The target, a PiggyBac transposable element-derived protein domain-containing protein from Bacillales: MNTIPQSIIQSKYLMGTLNLFLKHHKLRRYCSNQYIDVVNETINVSALKRISRPWSKSEKFMLALALHLYNESNKVNLSDMDCLDDVNKRLAFEAIHLRFQ

The starting design, a 70-residue minibinder: SIKDLSKEEKELLKEVVKLAIELFPQELKDNIKEGFKGASKEERKEVVKEAGRRERRFMRENNALLKALD

Predicted starting complex, target first:
């Protein structure tokens, strides 16, 4: 229970999401117990959506992508990738790759 | 199995384990607070003892995982 289970690795549905949270300049600020429970594999979606209300369009897209890779009910519009700079565009593709490879 | 992971997956897992280690002290404090609610003096002593056992197990297991990922 207190060790991160290998099932996270094998399922891969959290790998893309966690890669974004660990690497994105804004999302990395929210790697705390209030928002992410890595051990129980849960994310506080409502709290993240609430705190993200004043974020830039780019930052909101990156959160939406992270949540979508975690749970498909969180929708994204891929045309919004046009607002990403090169660094964030590469992060987005990397996360998608980790999730679906 | 850890040996089947790509280099990218191993690097990410290392960072995830480090994050879990970073968050564990606060998680443990929260669990102790919850265990103290409505607890007798004797029950509170047991909550602290169990927290200590949980901490030692957690650190042992996660440090071993980090070593295996090297």
């Amino acid at each position: 229970m207190n060790t991160i289970p290998q099932s996270i690795i094998q399922s891969k549905y959290l790998m893309g999401t966690l890669n974004l949270f660990l690497k994105h300049h804004k999302l990395r600020r929210y790697c705390s117990n209030q928002y992410i429970d890595v051990v129980n594999e849960t994310i506080n979606v409502s709290a993240l959506k609430r705190i993200s209300r004043p974020w830039s369009k780019s930052e909101k897209f990156m959160l939406a992508l992270a949540l979508h890779l975690y749970n498909e009910s969180n929708k994204v519009n891929l045309s919004d990738m046009d607002c990403l700079d090169d660094v964030n565009k590469r992060l987005a593709f990397e996360a998608i790759h980790l999730r679906f490879q | 199995s850890i040996k089947d992971l790509s280099k990218e997956e191993k690097e990410l897992l290392k960072e995830v384990v480090k994050l879990a280690i970073e968050l564990f002290p606060q998680e443990l404090k929260d669990n102790i607070k919850e265990g103290f609610k409505g607890a007798s003096k004797e029950e509170r002593k047991e909550v602290v003892k169990e927290a200590g056992r949980r901490e030692r197990r957690f650190m042992r297991e996660n440090n071993a995982l980090l070593k295996a990922l090297d």

The site is mostly helical, and the binder covers it chiefly with its first helix. Binder Leu5, Leu12, Leu13 and Val16 meet a hydrophobic patch formed by target Ile9, Met15 and Leu18. Beside it, binder Glu9 makes a salt bridge with target Lys12 and a hydrogen bond with target Gln101. Farther along, binder Leu19 and Leu23 reach target Cys31, Ser32 and Asn33, where a helix gives way to a loop. The structures and binding effects described here may be plausible, but all are computed and none is measured.

What happens when binder Leu23, in the first helix, is mutated to His? Predicted binding is about the same. Histidine keeps leucine's contacts with target Ser32 and Asn33 and adds hydrogen bonds to the backbone of target Cys31 and Asn33. These may only repay the cost of taking a polar ring out of water. The starting design remains the reference, the best design so far and the parent of each new mutant.

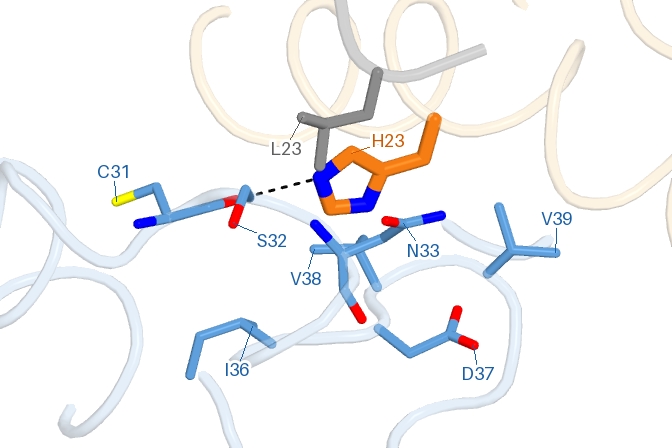
Binder Leu23 to His, with the old side chain gray, the new one orange, and target residues including Cys31, Ser32 and Asn33 blue. Only one of the repeated predictions is pictured each time, with dashes for its possible hydrogen bonds; the text counts only contacts that most of the models share.

How does Glu15 to Phe, in the same binder helix, fare? The mutant is predicted to bind far more weakly. Glutamate only grazes target Leu22, and with phenylalanine the binder has no reliable placement on the target. An aromatic ring might seem suited to a leucine neighbor, but it may be too bulky here.

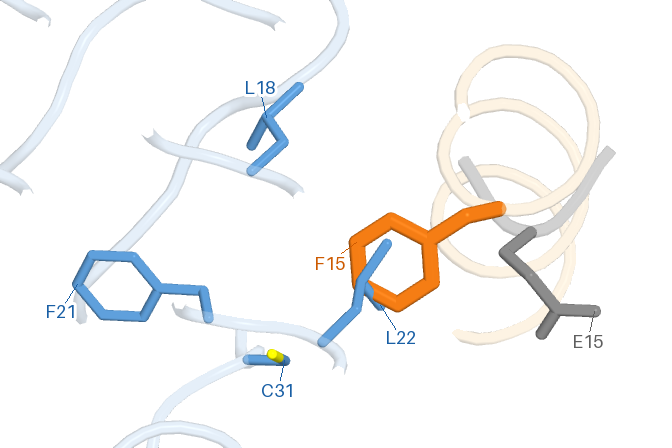
Binder Glu15 to Phe, laid onto the earlier pose, with target Leu18, Phe21, Leu22 and Cys31.

What about binder Leu19 to Met, one turn along? This is computed to be unfavorable. Leucine rests against target Cys31, whereas the methionine mutant finds no clear binding mode. Both are hydrophobic, so leucine's branched, less flexible shape may be what matters.

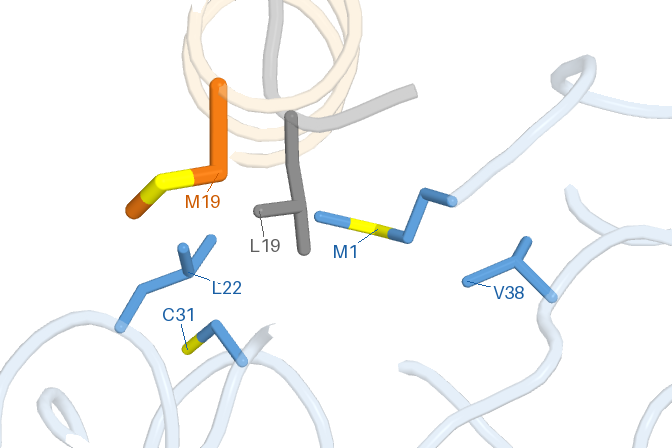
Binder Leu19 to Met, with target Met1, Leu22, Cys31 and Val38.

In the binder's second helix, what does Glu61 to Leu do? The predicted effect is negative. Glutamate just brushes target Thr3, and after the mutation the complex cannot be modelled with confidence. So faint a contact does not explain the loss.

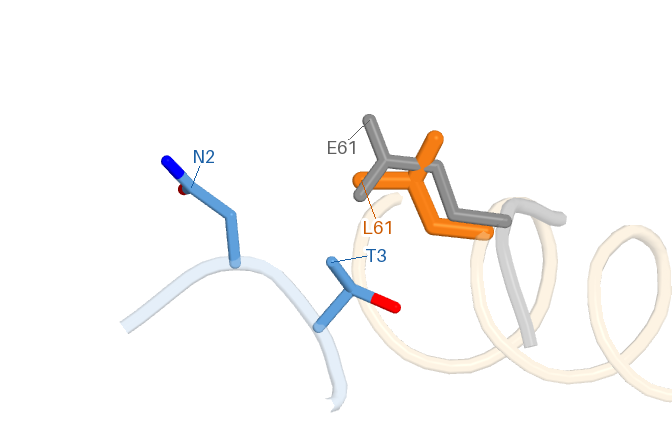
Binder Glu61 to Leu, near target Asn2 and Thr3.

And next door, binder Asn62 to Thr? This mutant is expected to be a weaker binder. Asparagine lightly touches target Asn2 and Ile4, while threonine leaves the binder's position uncertain. Threonine branches close to the backbone, which could disturb the local structure.

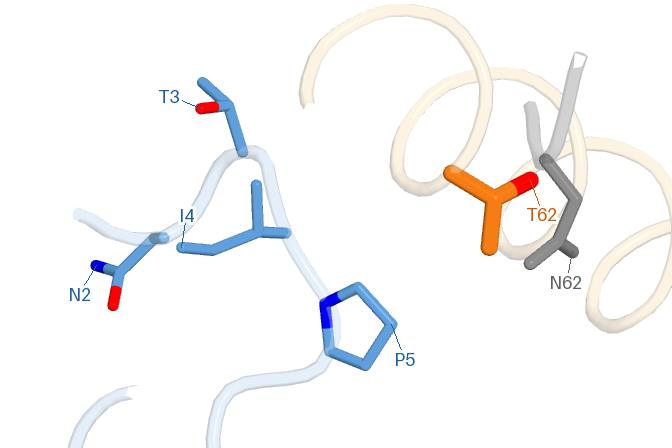
Binder Asn62 to Thr, beside target Asn2, Thr3, Ile4 and Pro5.

What comes of Leu28 to Lys, in the binder's first helix? The mutant is predicted to bind more tightly. Neither side chain has a lasting contact with the target, but elsewhere binder Leu19 now meets target Val38, and binder Gln26 meets target Asn33. The benefit seems indirect, perhaps a small adjustment in how the helix sits against the target loop. Lys28 is carried forward in the new reference.

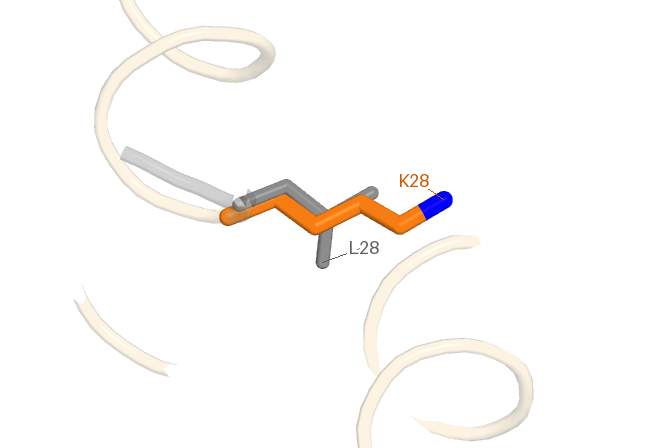
Binder Leu28 to Lys, with no target residue close enough to draw.

How does this reference respond to Phe24 to Ile, in the same helix? The mutation is computed to be strongly unfavorable. Binder Phe24 has no steady partner on the target, yet without it no convincing complex emerges. Contacts do not account for this, though the ring may support the binder's own fold.

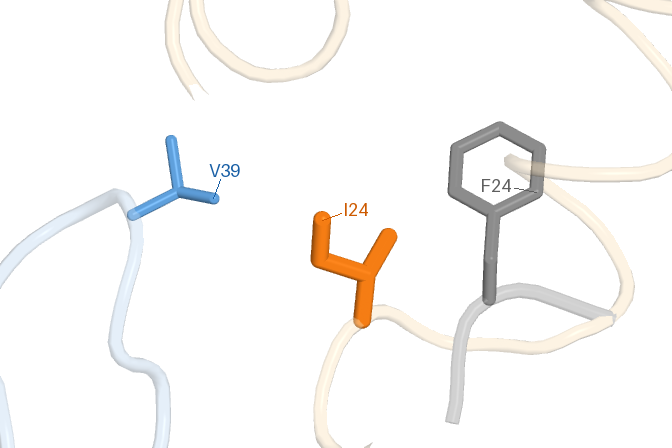
Binder Phe24 to Ile, with target Val39.

What does the same swap, Phe58 to Ile, do in the binder's second helix? Binding is predicted to be weaker. The ring lies against target Ile4, and the isoleucine mutant has no well-defined placement. In the current arrangement, a shorter, branched side chain may be unable to reproduce that packing.

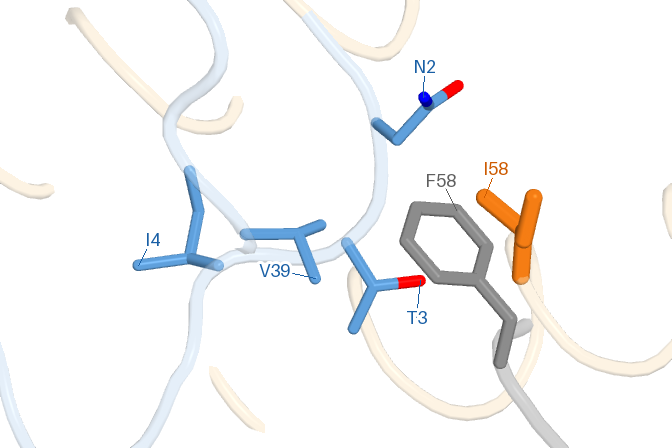
Binder Phe58 to Ile, with target Asn2, Thr3, Ile4 and Val39.

What if binder Ala20, in the first helix, is mutated to Gln? The mutant is predicted to bind far more tightly. Alanine simply touches target Val38, but glutamine hydrogen bonds to the backbone of target Cys31 and Ile36 and lies against target Ser32. Loops often leave backbone groups unpaired, and a long side chain ending in an amide is well suited to them, which probably explains the gain.

The whole binder also shifts. Its Leu5, Glu15 and Leu19 gain packing with target Met15, Leu22 and Arg28, respectively. Binder Leu19 leaves target Val38, and binder Leu23 loses its packing and backbone hydrogen bond with target Asn33. The reference now carries both Gln20 and Lys28.

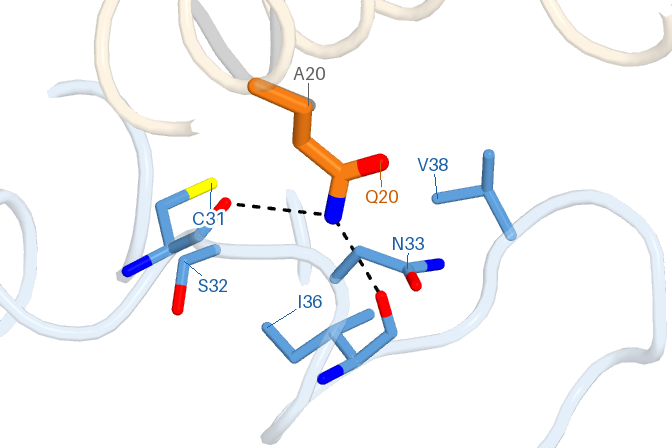
Binder Ala20 to Gln, the old binder laid onto the new pose, with target Cys31, Ser32, Asn33, Ile36 and Val38.

What is the effect of Glu55 to Ala, in the binder's second helix? It is computed to be neutral. Neither residue engages the target consistently, and both suit a helix, so the charge appears dispensable. The reference stays as it is.

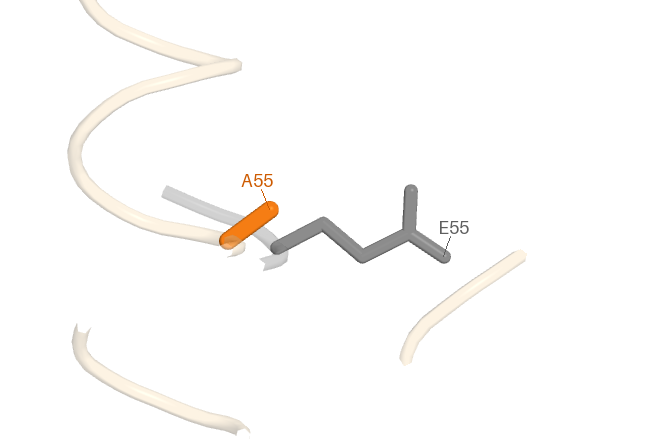
Binder Glu55 to Ala, with no target residue near enough to show.

How about reversing a charge in that helix, with binder Lys49 to Glu? Predicted binding hardly changes. Neither side chain holds a contact with the target. A hydrogen bond appears between binder Glu27 and target Gln34, but it brings no clear advantage and the mutation is not kept.

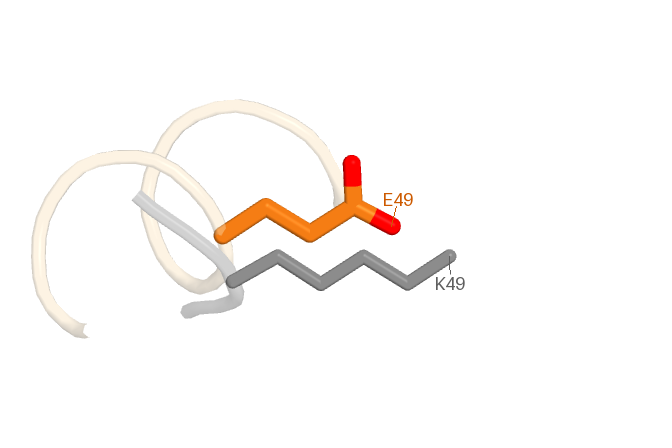
Binder Lys49 to Glu, with no target residue within drawing range.

What does Ile2 to Val do in the binder's opening loop? The mutant is expected to bind about as well as the reference. Isoleucine skims target Ile9 and the shorter valine loses that touch, which suggests it contributes little.

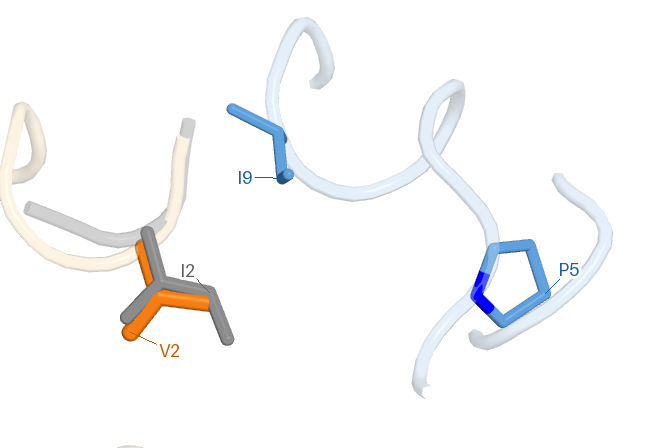
Binder Ile2 to Val, near target Pro5 and Ile9.

What follows from binder Glu8 to Met, early in the first helix? The predicted effect is negligible. Glutamate sits near the like charge of target Glu94, while methionine removes that pairing and leans on target Leu98. The trade looks attractive, but water may already screen much of the repulsion. Glu8 stays.

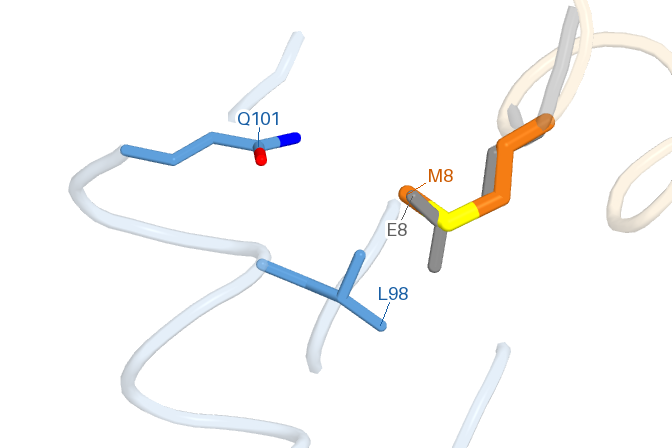
Binder Glu8 to Met, with target Leu98 and Gln101.

And at the neighboring position, binder Glu9 to Leu? This mutant is predicted to bind more weakly. Leucine preserves the packing with target Met15 but cannot make the salt bridge to target Lys12 or the hydrogen bond to target Gln101. Binder Glu8 is no longer close to target Glu94, yet any relief there apparently fails to compensate.

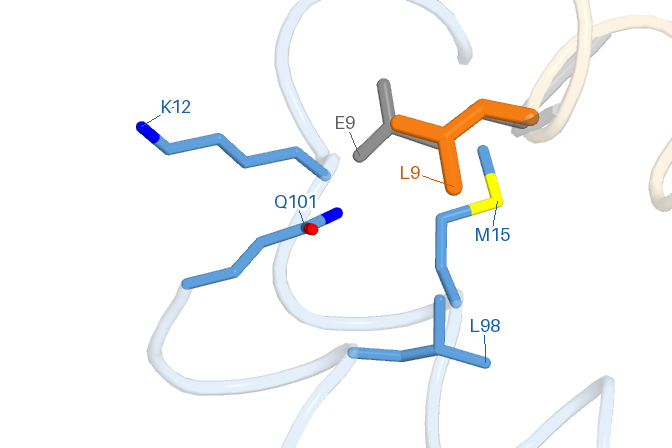
Binder Glu9 to Leu, with target Lys12, Met15, Leu98 and Gln101.

How does Leu5 to Ile fare in the binder's opening loop? Computed binding is much the same, so Leu5 stays. Either isomer sits against target Met15. Elsewhere one like-charge pairing replaces another, as binder Glu8 parts from target Glu94 and binder Glu61 approaches target Asp37.

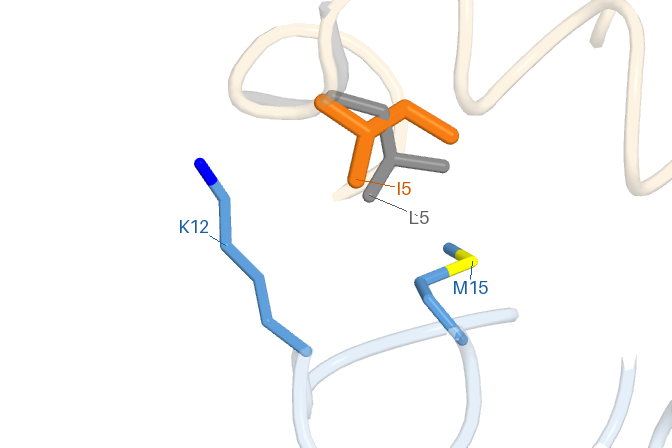
Binder Leu5 to Ile, beside target Lys12 and Met15.

Back in the binder's second helix, what about Phe58 to Asn? The predicted effect is neutral, and the reference is unchanged. Since the binder shifted, Phe58 lies against target Asn33, and asparagine does so too. That target residue also gains packing from binder Gln20 and Phe24 and a hydrogen bond from binder Asn62, while binder Glu8 moves away from target Glu94. A polar partner may make the ring less necessary than it seemed with isoleucine, though the two mutants come from different references.

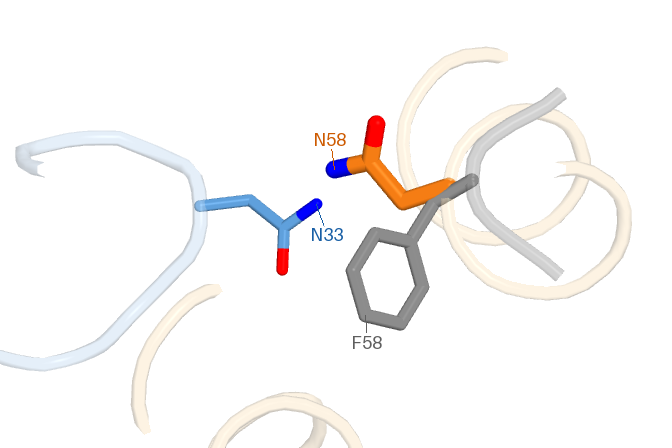
Binder Phe58 to Asn, with target Asn33.

What happens with Glu9 to Val in the binder's first helix? It is computed to be unfavorable. Like leucine, valine keeps target Met15 but gives up target Lys12 and Gln101. Binder Leu5 also loses target Met15, and binder Glu8 separates from target Glu94. Two hydrophobic replacements with the same outcome point to glutamate's polar bonds as the likely source of its value.

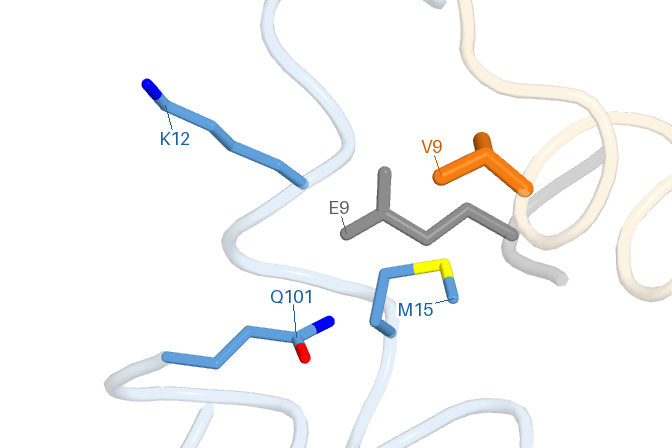
Binder Glu9 to Val, with target Lys12, Met15 and Gln101.

What does Ile2 to Lys bring to the binder's opening loop? The mutant is expected to be neither stronger nor weaker, and it is not kept. A glancing contact with target Ile9 gives way to a backbone hydrogen bond with target Lys12, and binder Glu8 again leaves target Glu94. With valine also tolerated, the side chain here seems to matter little.

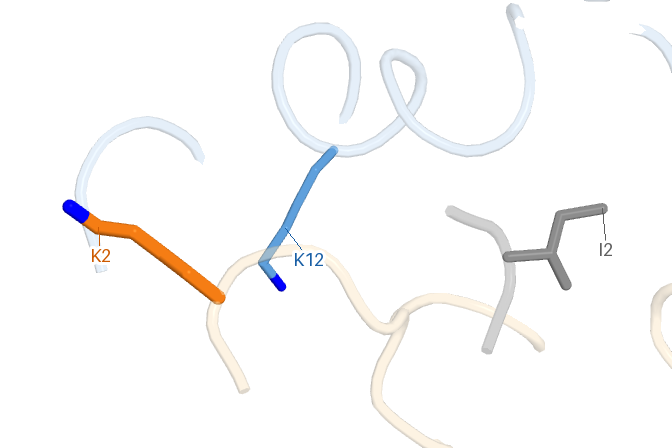
Binder Ile2 to Lys, the old binder laid onto the new pose, with target Lys12.

The best design overall combines Ala20 to Gln with Leu28 to Lys. It has a confidently modelled interface and is predicted to bind far more tightly than the starting design.

Its sequence: SIKDLSKEEKELLKEVVKLQIELFPQEKKDNIKEGFKGASKEERKEVVKEAGRRERRFMRENNALLKALD

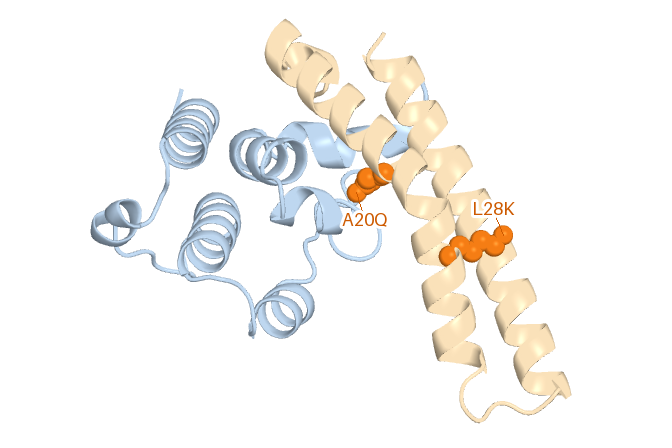
The final complex, with the target pale blue, the binder pale orange, and binder Gln20 and Lys28 as orange spheres.

The predictions favor a binder helix with a hydrophobic face and a polar anchor toward each end. Binder Leu12, Val16, Leu19 and Leu23, joined by Leu5 from the loop, cover target Met15, Leu18, Leu22 and Cys31. One anchor is glutamate at binder position 9, paired with target Lys12 and Gln101. The other is glutamine at binder position 20, reaching the backbone of target Cys31 and Ile36. Binder Lys28 and Phe24 are favored too, probably for indirect reasons. From the second helix, binder Phe58, Glu61 and Leu65 add contacts with target Asn33, Val39 and Ile8, respectively.

Binder positions 2, 8, 49 and 55 tolerate the changes tried, as do position 5 with isoleucine and position 58 with asparagine. The predictions argue against trading binder Glu9 for a hydrophobic residue. They also disfavor Phe15, Met19, Ile24, Ile58, Leu61 and Thr62 in the binder, though these were tried only before Gln20 shifted its position on the target.